# Fitting a Nanobody to a Peptidase C58 Domain

The surface this nanobody covers consists of two helical stretches and the loop between them, mixing hydrophobic side chains with acidic groups and exposed backbone. It belongs to a peptidase C58 YopT-type domain-containing protein from Actinomycetota.

Target sequence: MASFDPARDGFGFRNPVGEVPRRTGPKMLFRPLDSFLYGNGLCFGMAAAALHSFEAGLARTPVHDLPPTPELLEFLRGYHARQLRPRVVLAAVLDWIASGGGKAGGLLARIRLPGDGDPHILNFGPAANRRFFRCLHRAHAVVPHRVDRAGGEVRLYVYDPNHPGDRGRFVSFRDGGFSYAGFRSGEGWGITPLPLSAVTG

Starting nanobody: EVQLVESGGGLVQPGGSLRLSCVGSGRISSMNLLGWYRQAPGQEPEFLARISRSWDIYYADSVKGRFTISRDLAKSTVYLQMDYLKPEDTAVYYCNALRFKTMYSAWGQGTQVTVSS

The predicted pose of the binder on its target:
Amino acid sequence: MASFDPARDGFGFRNPVGEVPRRTGPKMLFRPLDSFLYGNGLCFGMAAAALHSFEAGLARTPVHDLPPTPELLEFLRGYHARQLRPRVVLAAVLDWIASGGGKAGGLLARIRLPGDGDPHILNFGPAANRRFFRCLHRAHAVVPHRVDRAGGEVRLYVYDPNHPGDRGRFVSFRDGGFSYAGFRSGEGWGITPLPLSAVTG
Amino acid sequence: EVQLVESGGGLVQPGGSLRLSCVGSGRISSMNLLGWYRQAPGQEPEFLARISRSWDIYYADSVKGRFTISRDLAKSTVYLQMDYLKPEDTAVYYCNALRFKTMYSAWGQGTQVTVSS
């Protein structure tokens, strides 16, 4: 059984930042929500869909080769919107509370990787601190797939929809904090694992 | 569950043509993408062609202009017409059907195509 590989099992196209669905008629009332939800792209939807495809085993498709057609992007928007499902919100809130408001403590001990049964999507967002509301405008999602422990640093390698095919992306854990792509403990940011089953169930 | 069966492979001389067929056991019209891949021994699978439910067609550069994908919804069948075949086209050819709702696919068991004098 081959392990998860961002260059095979992640989408081959970059997260489509700024591609918000157009709405007309009465649905125009949802434009502000759409801008909030899709304005920074479909990272959660892409992470969830890629991980779900990988978990199919023999029924998996190499998603790397899929073109970003309008039909596929529409389904990825659907997967992306699932982060607002009650069961996903509940799972996120419960983990956020148990982790001291989205802090990195204990994450490595509780995270499940692809192939390990009900693997996690990893979300970056606000932590519980005075910067919480200043951080609400930014979130990101990735698929963790490998841990490398060396010295005082743990590297959690990820598929990042913003970096298609890049096997070298990792979350750095050091001295009880984390750092990844401008998300850092100590600057108001947190990190939350979400089980795939909450998204697909 | 959709099951796929490929047929139409065989031995052909360089420059010749073959038409591959892929018959689905269920209604393949519910699948978002239908397509063809090939794999030579010791190599990674290579995408060749796909056709969407909305009839958008996409080809790999390596086969564009020589291969044609089509579908017949009434027969639950996907075709790959292969023209101007070369020895490097020798491989096992697989049909694939992907459902976006699950991101799961069905794969056929493959049909051998050999291009040789």

All structures and binding outcomes here are computed predictions, not measurements. Numbering is sequential along each chain, and residues belong to the binder unless assigned to the target.

## CDR3 and its neighbours

Trial 1 swaps arginine 50 to tyrosine and tyrosine 58 to asparagine in CDR2, with phenylalanine 100 to threonine and threonine 102 to tyrosine in CDR3. The predicted outcome is a large loss of binding. In the starting design, Arg50 hydrogen-bonds to the backbone of target Asp65, and Phe100 lies against target Glu71, Leu72 and Phe75. Threonine probably covers that patch poorly, but the variant has no reliable pose to show it.

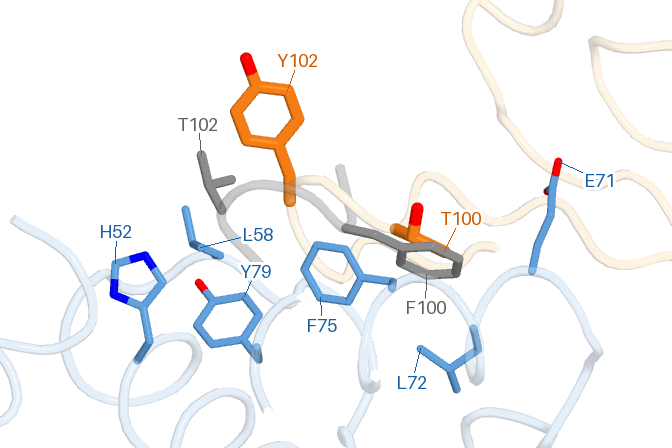
Phenylalanine 100 to threonine and threonine 102 to tyrosine near target His52, Leu72 and Phe75, with old side chains gray, new ones orange and target residues blue. Each close-up shows one of several predicted models, with close polar atoms joined by dashes; a bond that most other predictions lack is treated as absent in the text.

Trial 2 swaps phenylalanine 100 to tyrosine and serine 105 to aspartate. The modelled interaction suffers greatly. Ser105 normally hydrogen-bonds to target Thr61 and pairs backbones with target Ala59. A charge there, or a hydroxyl near target Leu72, may be costly to bury, though the new geometry is uncertain.

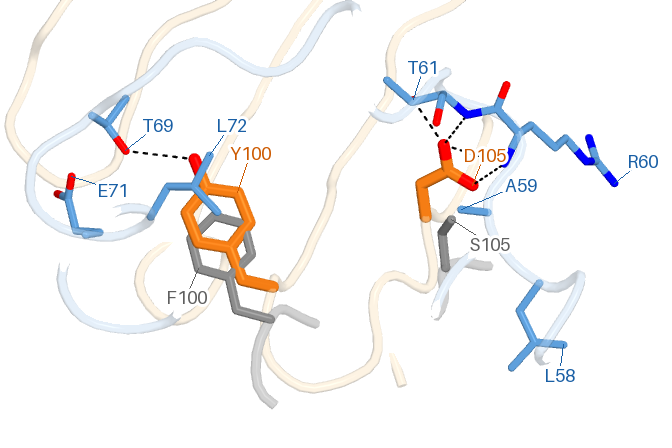
Phenylalanine 100 to tyrosine and serine 105 to aspartate, with target Ala59, Thr61, Glu71 and Leu72.

If tyrosine 104 is changed to threonine and serine 105 to phenylalanine, as in trial 3, binding is expected to be far poorer. The ring that rests on target His52 and Ala56 is removed, as is the hydroxyl at 105. No dependable pose separates these effects.

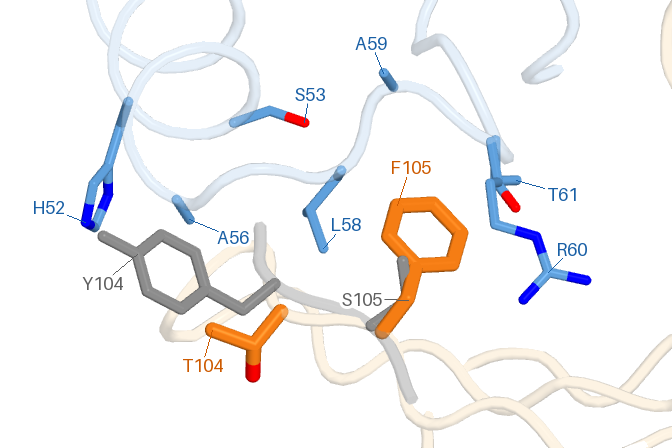
Tyrosine 104 to threonine and serine 105 to phenylalanine, with target His52, Ala56 and Thr61.

Trial 4 combines isoleucine 28 to leucine, tyrosine 58 to histidine, phenylalanine 100 to tyrosine and serine 105 to aspartate. The result is a steep loss of predicted binding, with no clear placement. Ile28 in CDR1 has no lasting contact to lose, while Tyr58 normally leans on target Pro67. The swaps shared with trial 2 could account for the loss by themselves.

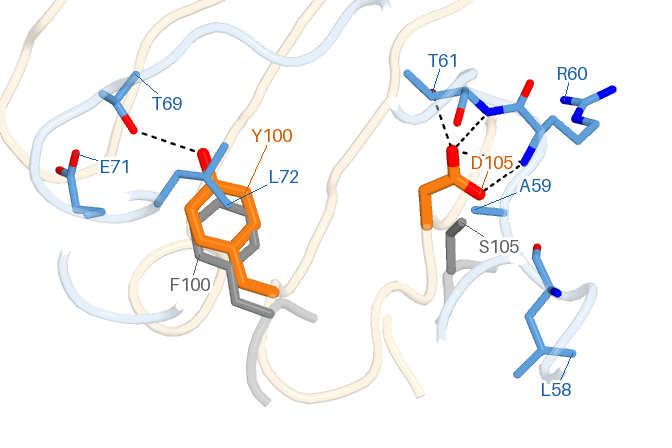
Phenylalanine 100 to tyrosine and serine 105 to aspartate, beside target Thr61, Thr69 and Leu72.

Trial 5 swaps tyrosine 58 to arginine and lysine 101 to arginine. The computed interaction suffers badly. Lys101 bonds to target Tyr79 through its backbone, which arginine could also do. Losing the aromatic face against target Pro67 is thus the likelier cause, although no trustworthy pose confirms it.

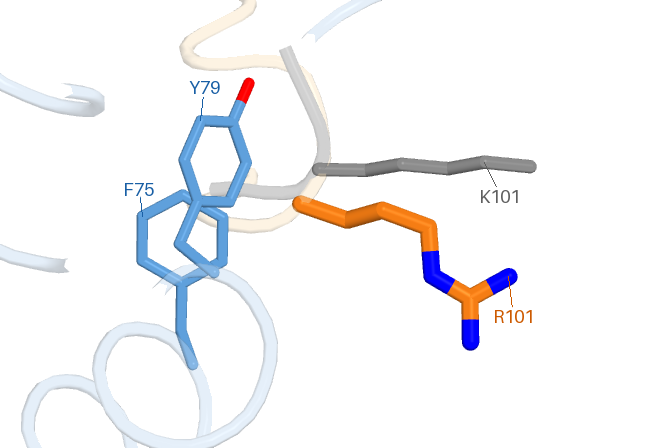
Lysine 101 to arginine, with target Phe75 and Tyr79.

## Facing the target's connecting loop

If leucine 33 in CDR1 is changed to arginine and threonine 102 to leucine, as in trial 6, predicted binding is much poorer. Leu33 only grazes target Leu66, and the backbone of Thr102 bonds to target His52. The variant cannot be placed reliably, but a charge plausibly makes a poor neighbour for that leucine.

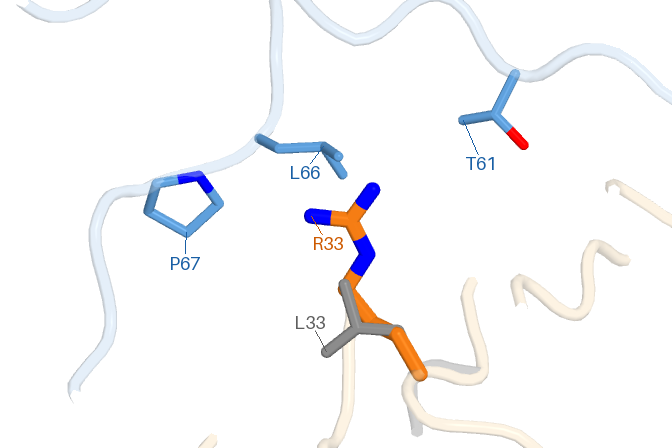
Leucine 33 to arginine, laid onto the earlier design's pose, with target Thr61, Leu66 and Pro67.

Trial 7 swaps asparagine 96 to phenylalanine and leucine 98 to phenylalanine, both in CDR3. The outcome is a large loss of modelled binding. Asn96 brushes target Thr61, and Leu98 already fits against target Thr61 and Leu66. The rings may overcrowd this spot, though their positions remain unresolved.

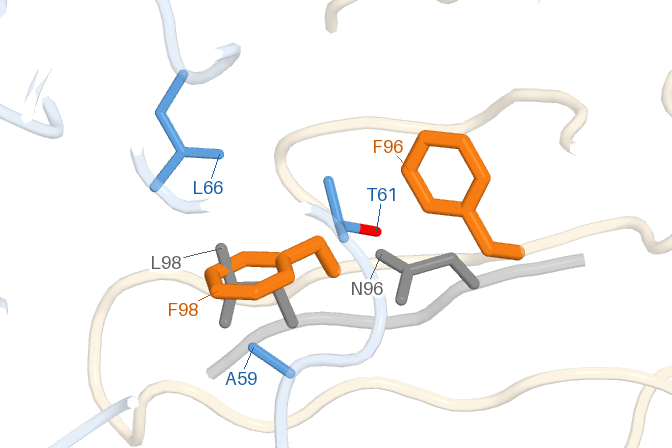
Asparagine 96 and leucine 98 each to phenylalanine, with target Ala59, Thr61 and Leu66.

## The helices and the loop's edges

Trial 8 swaps phenylalanine 100 to leucine and tyrosine 104 to tryptophan. The predicted interaction suffers. A smaller side chain replaces the ring on target Leu72 and Phe75, and a bulkier one replaces that on target His52 and Ala56. Without a firm pose, neither can be singled out. The starting sequence remains the best design so far.

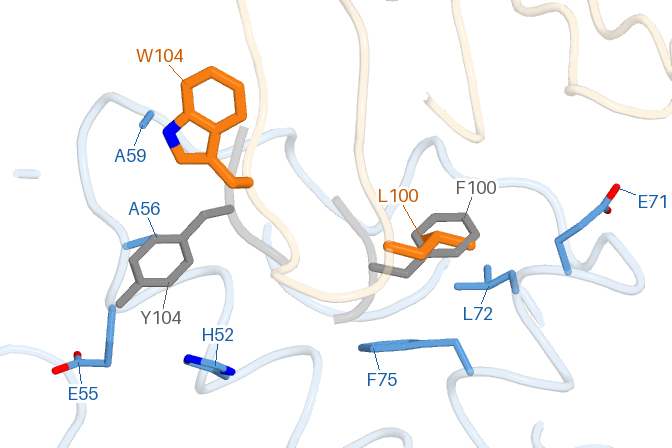
Phenylalanine 100 to leucine and tyrosine 104 to tryptophan, with target His52, Ala56, Leu72 and Phe75.

If leucine 33 is changed to phenylalanine and tyrosine 104 to arginine, as in trial 9, binding is expected to be far better. Where leucine hardly reaches the target, Phe33 covers target Leu66, Pro67 and Thr69. Arg104 lies along target Ala56 and Ala59. Met103 trades target Phe11 for Phe75, and the backbone hydrogen bonds of Lys101 and Thr102 disappear. Fuller packing at 33 plausibly outweighs those losses, though neither swap is tested alone. Both are carried forward.

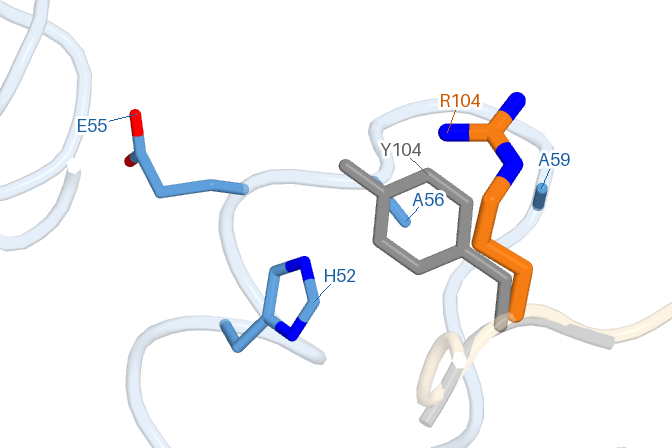
Tyrosine 104 to arginine, with target His52, Glu55, Ala56 and Ala59.

Trial 10 swaps tryptophan 55 to glycine, isoleucine 57 to leucine, phenylalanine 100 to leucine and methionine 103 to tryptophan. The outcome is a gain in predicted binding. CDR2 positions 55 and 57 make no stable contact before or after, and Leu100 keeps target Leu72 and Phe75 while releasing Glu71.

Met103 touches target His52, Ser53 and Phe75. Trp103 instead fills a pocket lined by target Phe11, Ala49, His52, Ser53, Val63, Leu66, Leu72 and Tyr79, and hydrogen-bonds to that tyrosine. An indole, broad and hydrophobic with a polar NH, seems suited to such a site, although the credit belongs to the set. All four swaps enter the best design so far.

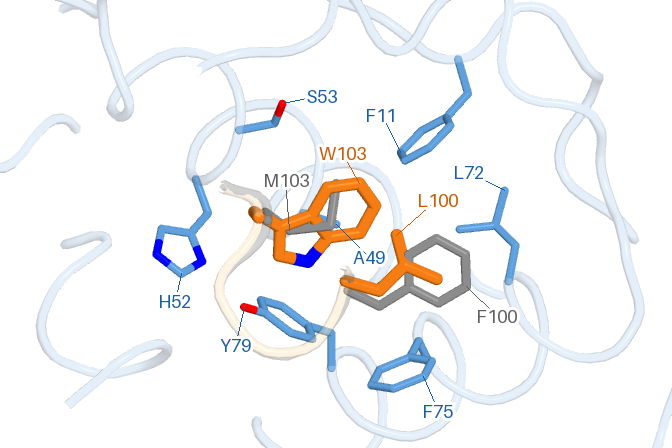
Methionine 103 to tryptophan and phenylalanine 100 to leucine, with target Phe11, Ala49, Phe75 and Tyr79.

Trial 11 swaps arginine 50 to alanine and serine 105 to glycine. The modelled interaction suffers severely. Ala50 is too short to keep arginine's hold on target Asp65 and Leu66, and Gly105 only skims target Ala59 and Thr61, where serine forms hydrogen bonds. Both swaps appear to loosen the grip on the loop, and neither is kept.

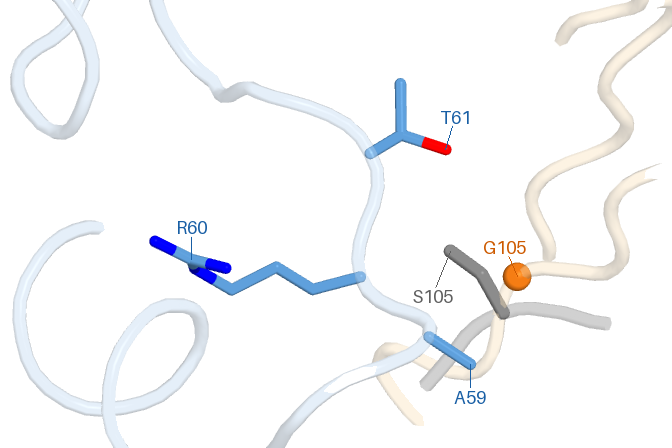
Serine 105 to glycine, with target Ala59, Arg60 and Thr61.

If threonine 102 is changed to asparagine and arginine 104 to tyrosine, as in trial 12, binding is predicted to be better. Thr102 grazes target His52 and Arg104 rests on target Ala59, yet neither replacement makes a lasting contact, so direct contacts do not explain the gain. CDR3 may settle differently: Ser105 gains target Arg60 and a bond to the backbone of target Thr61, while Trp103 exchanges packing against target Leu66, Leu72 and Tyr79 for Phe75. Both swaps are carried forward.

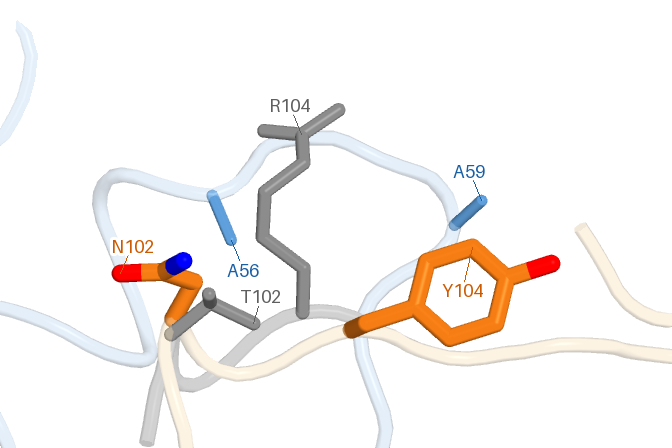
Threonine 102 to asparagine and arginine 104 to tyrosine, with target Ala56 and Ala59.

## CDR1 and the surface around target Glu71

Trial 13 swaps asparagine 32 to aspartate, phenylalanine 33 to isoleucine, tyrosine 58 to leucine and tryptophan 103 to glycine. The computed outcome is a large loss of binding against the best design so far. Asn32 hydrogen-bonds to target Glu71, which aspartate would probably repel. Glycine would also empty the pocket, and the rings on target Pro67 are gone. No credible pose shows which matters most.

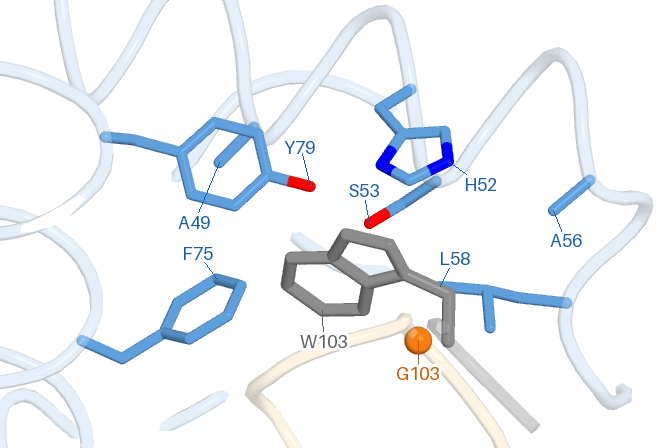
Tryptophan 103 to glycine, with target Ala49, His52, Phe75 and Tyr79.

Trial 14 swaps asparagine 32 to threonine, serine 52 to asparagine, arginine 53 to glutamate and serine 105 to tyrosine. The predicted interaction suffers heavily, and the pose becomes uncertain. In CDR2, Ser52 scarcely meets target Thr69, but Arg53 forms a salt bridge with target Glu71. Reversing that charge likely brings repulsion, while tyrosine may not fit serine's place against the loop.

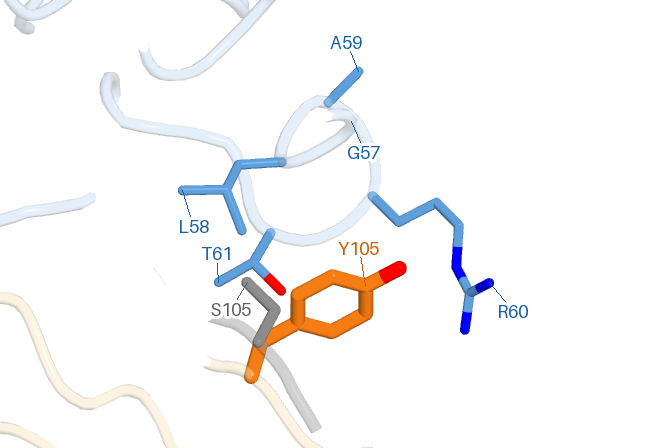
Serine 105 to tyrosine, with target Ala59, Arg60 and Thr61.

If asparagine 32 is changed to tyrosine and phenylalanine 33 to valine, as in trial 15, binding is expected to be far poorer. Tyr32 gives up the hydrogen bond to target Glu71 but bonds to target Thr69 and the Pro67 backbone, and reaches target Leu72. Val33 loses phenylalanine's contacts, and Phe47, Arg50 and Tyr58 each lose some packing along the loop. The new contacts apparently cannot compensate.

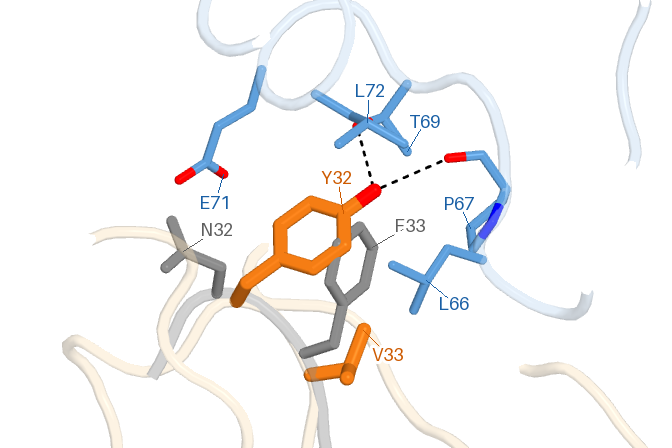
Asparagine 32 to tyrosine and phenylalanine 33 to valine, with target Leu66, Pro67, Thr69 and Glu71.

## The whole interface

The overall best design comes from trial 12, with a confidently modelled interface and far better predicted binding than the start. It carries Phe33, Gly55, Leu57, Leu100, Asn102 and Trp103, with position 104 back at tyrosine.

Final nanobody: EVQLVESGGGLVQPGGSLRLSCVGSGRISSMNFLGWYRQAPGQEPEFLARISRSGDLYYADSVKGRFTISRDLAKSTVYLQMDYLKPEDTAVYYCNALRLKNWYSAWGQGTQVTVSS

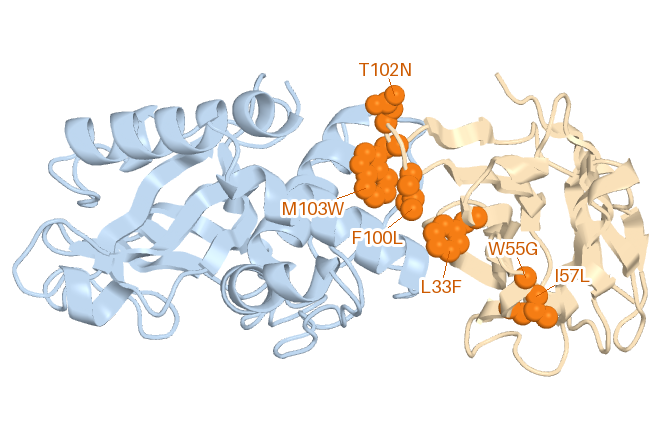
The final complex, with the target pale blue, the binder pale orange and side chains that differ from the start as orange spheres.

The predictions favor tryptophan at 103 in the pocket between the helices, phenylalanine at 33 and tyrosine at 58 around target Pro67, and leucines at 98 and 100. They also favor keeping the polar anchors: Arg50 and a small, hydrogen-bonding Ser105 on the loop, and Asn32 and a positive Arg53 at target Glu71. Framework Tyr37, Phe47 and Trp107 add aromatic packing along the loop.

Since swaps always come in groups, each preference is an inference. On that basis, the predictions argue against shrinking 33, 50 or 103, placing a charge at 33, putting rings at both 96 and 98, replacing Tyr58 or Ser105, and bringing acidic side chains near target Glu71.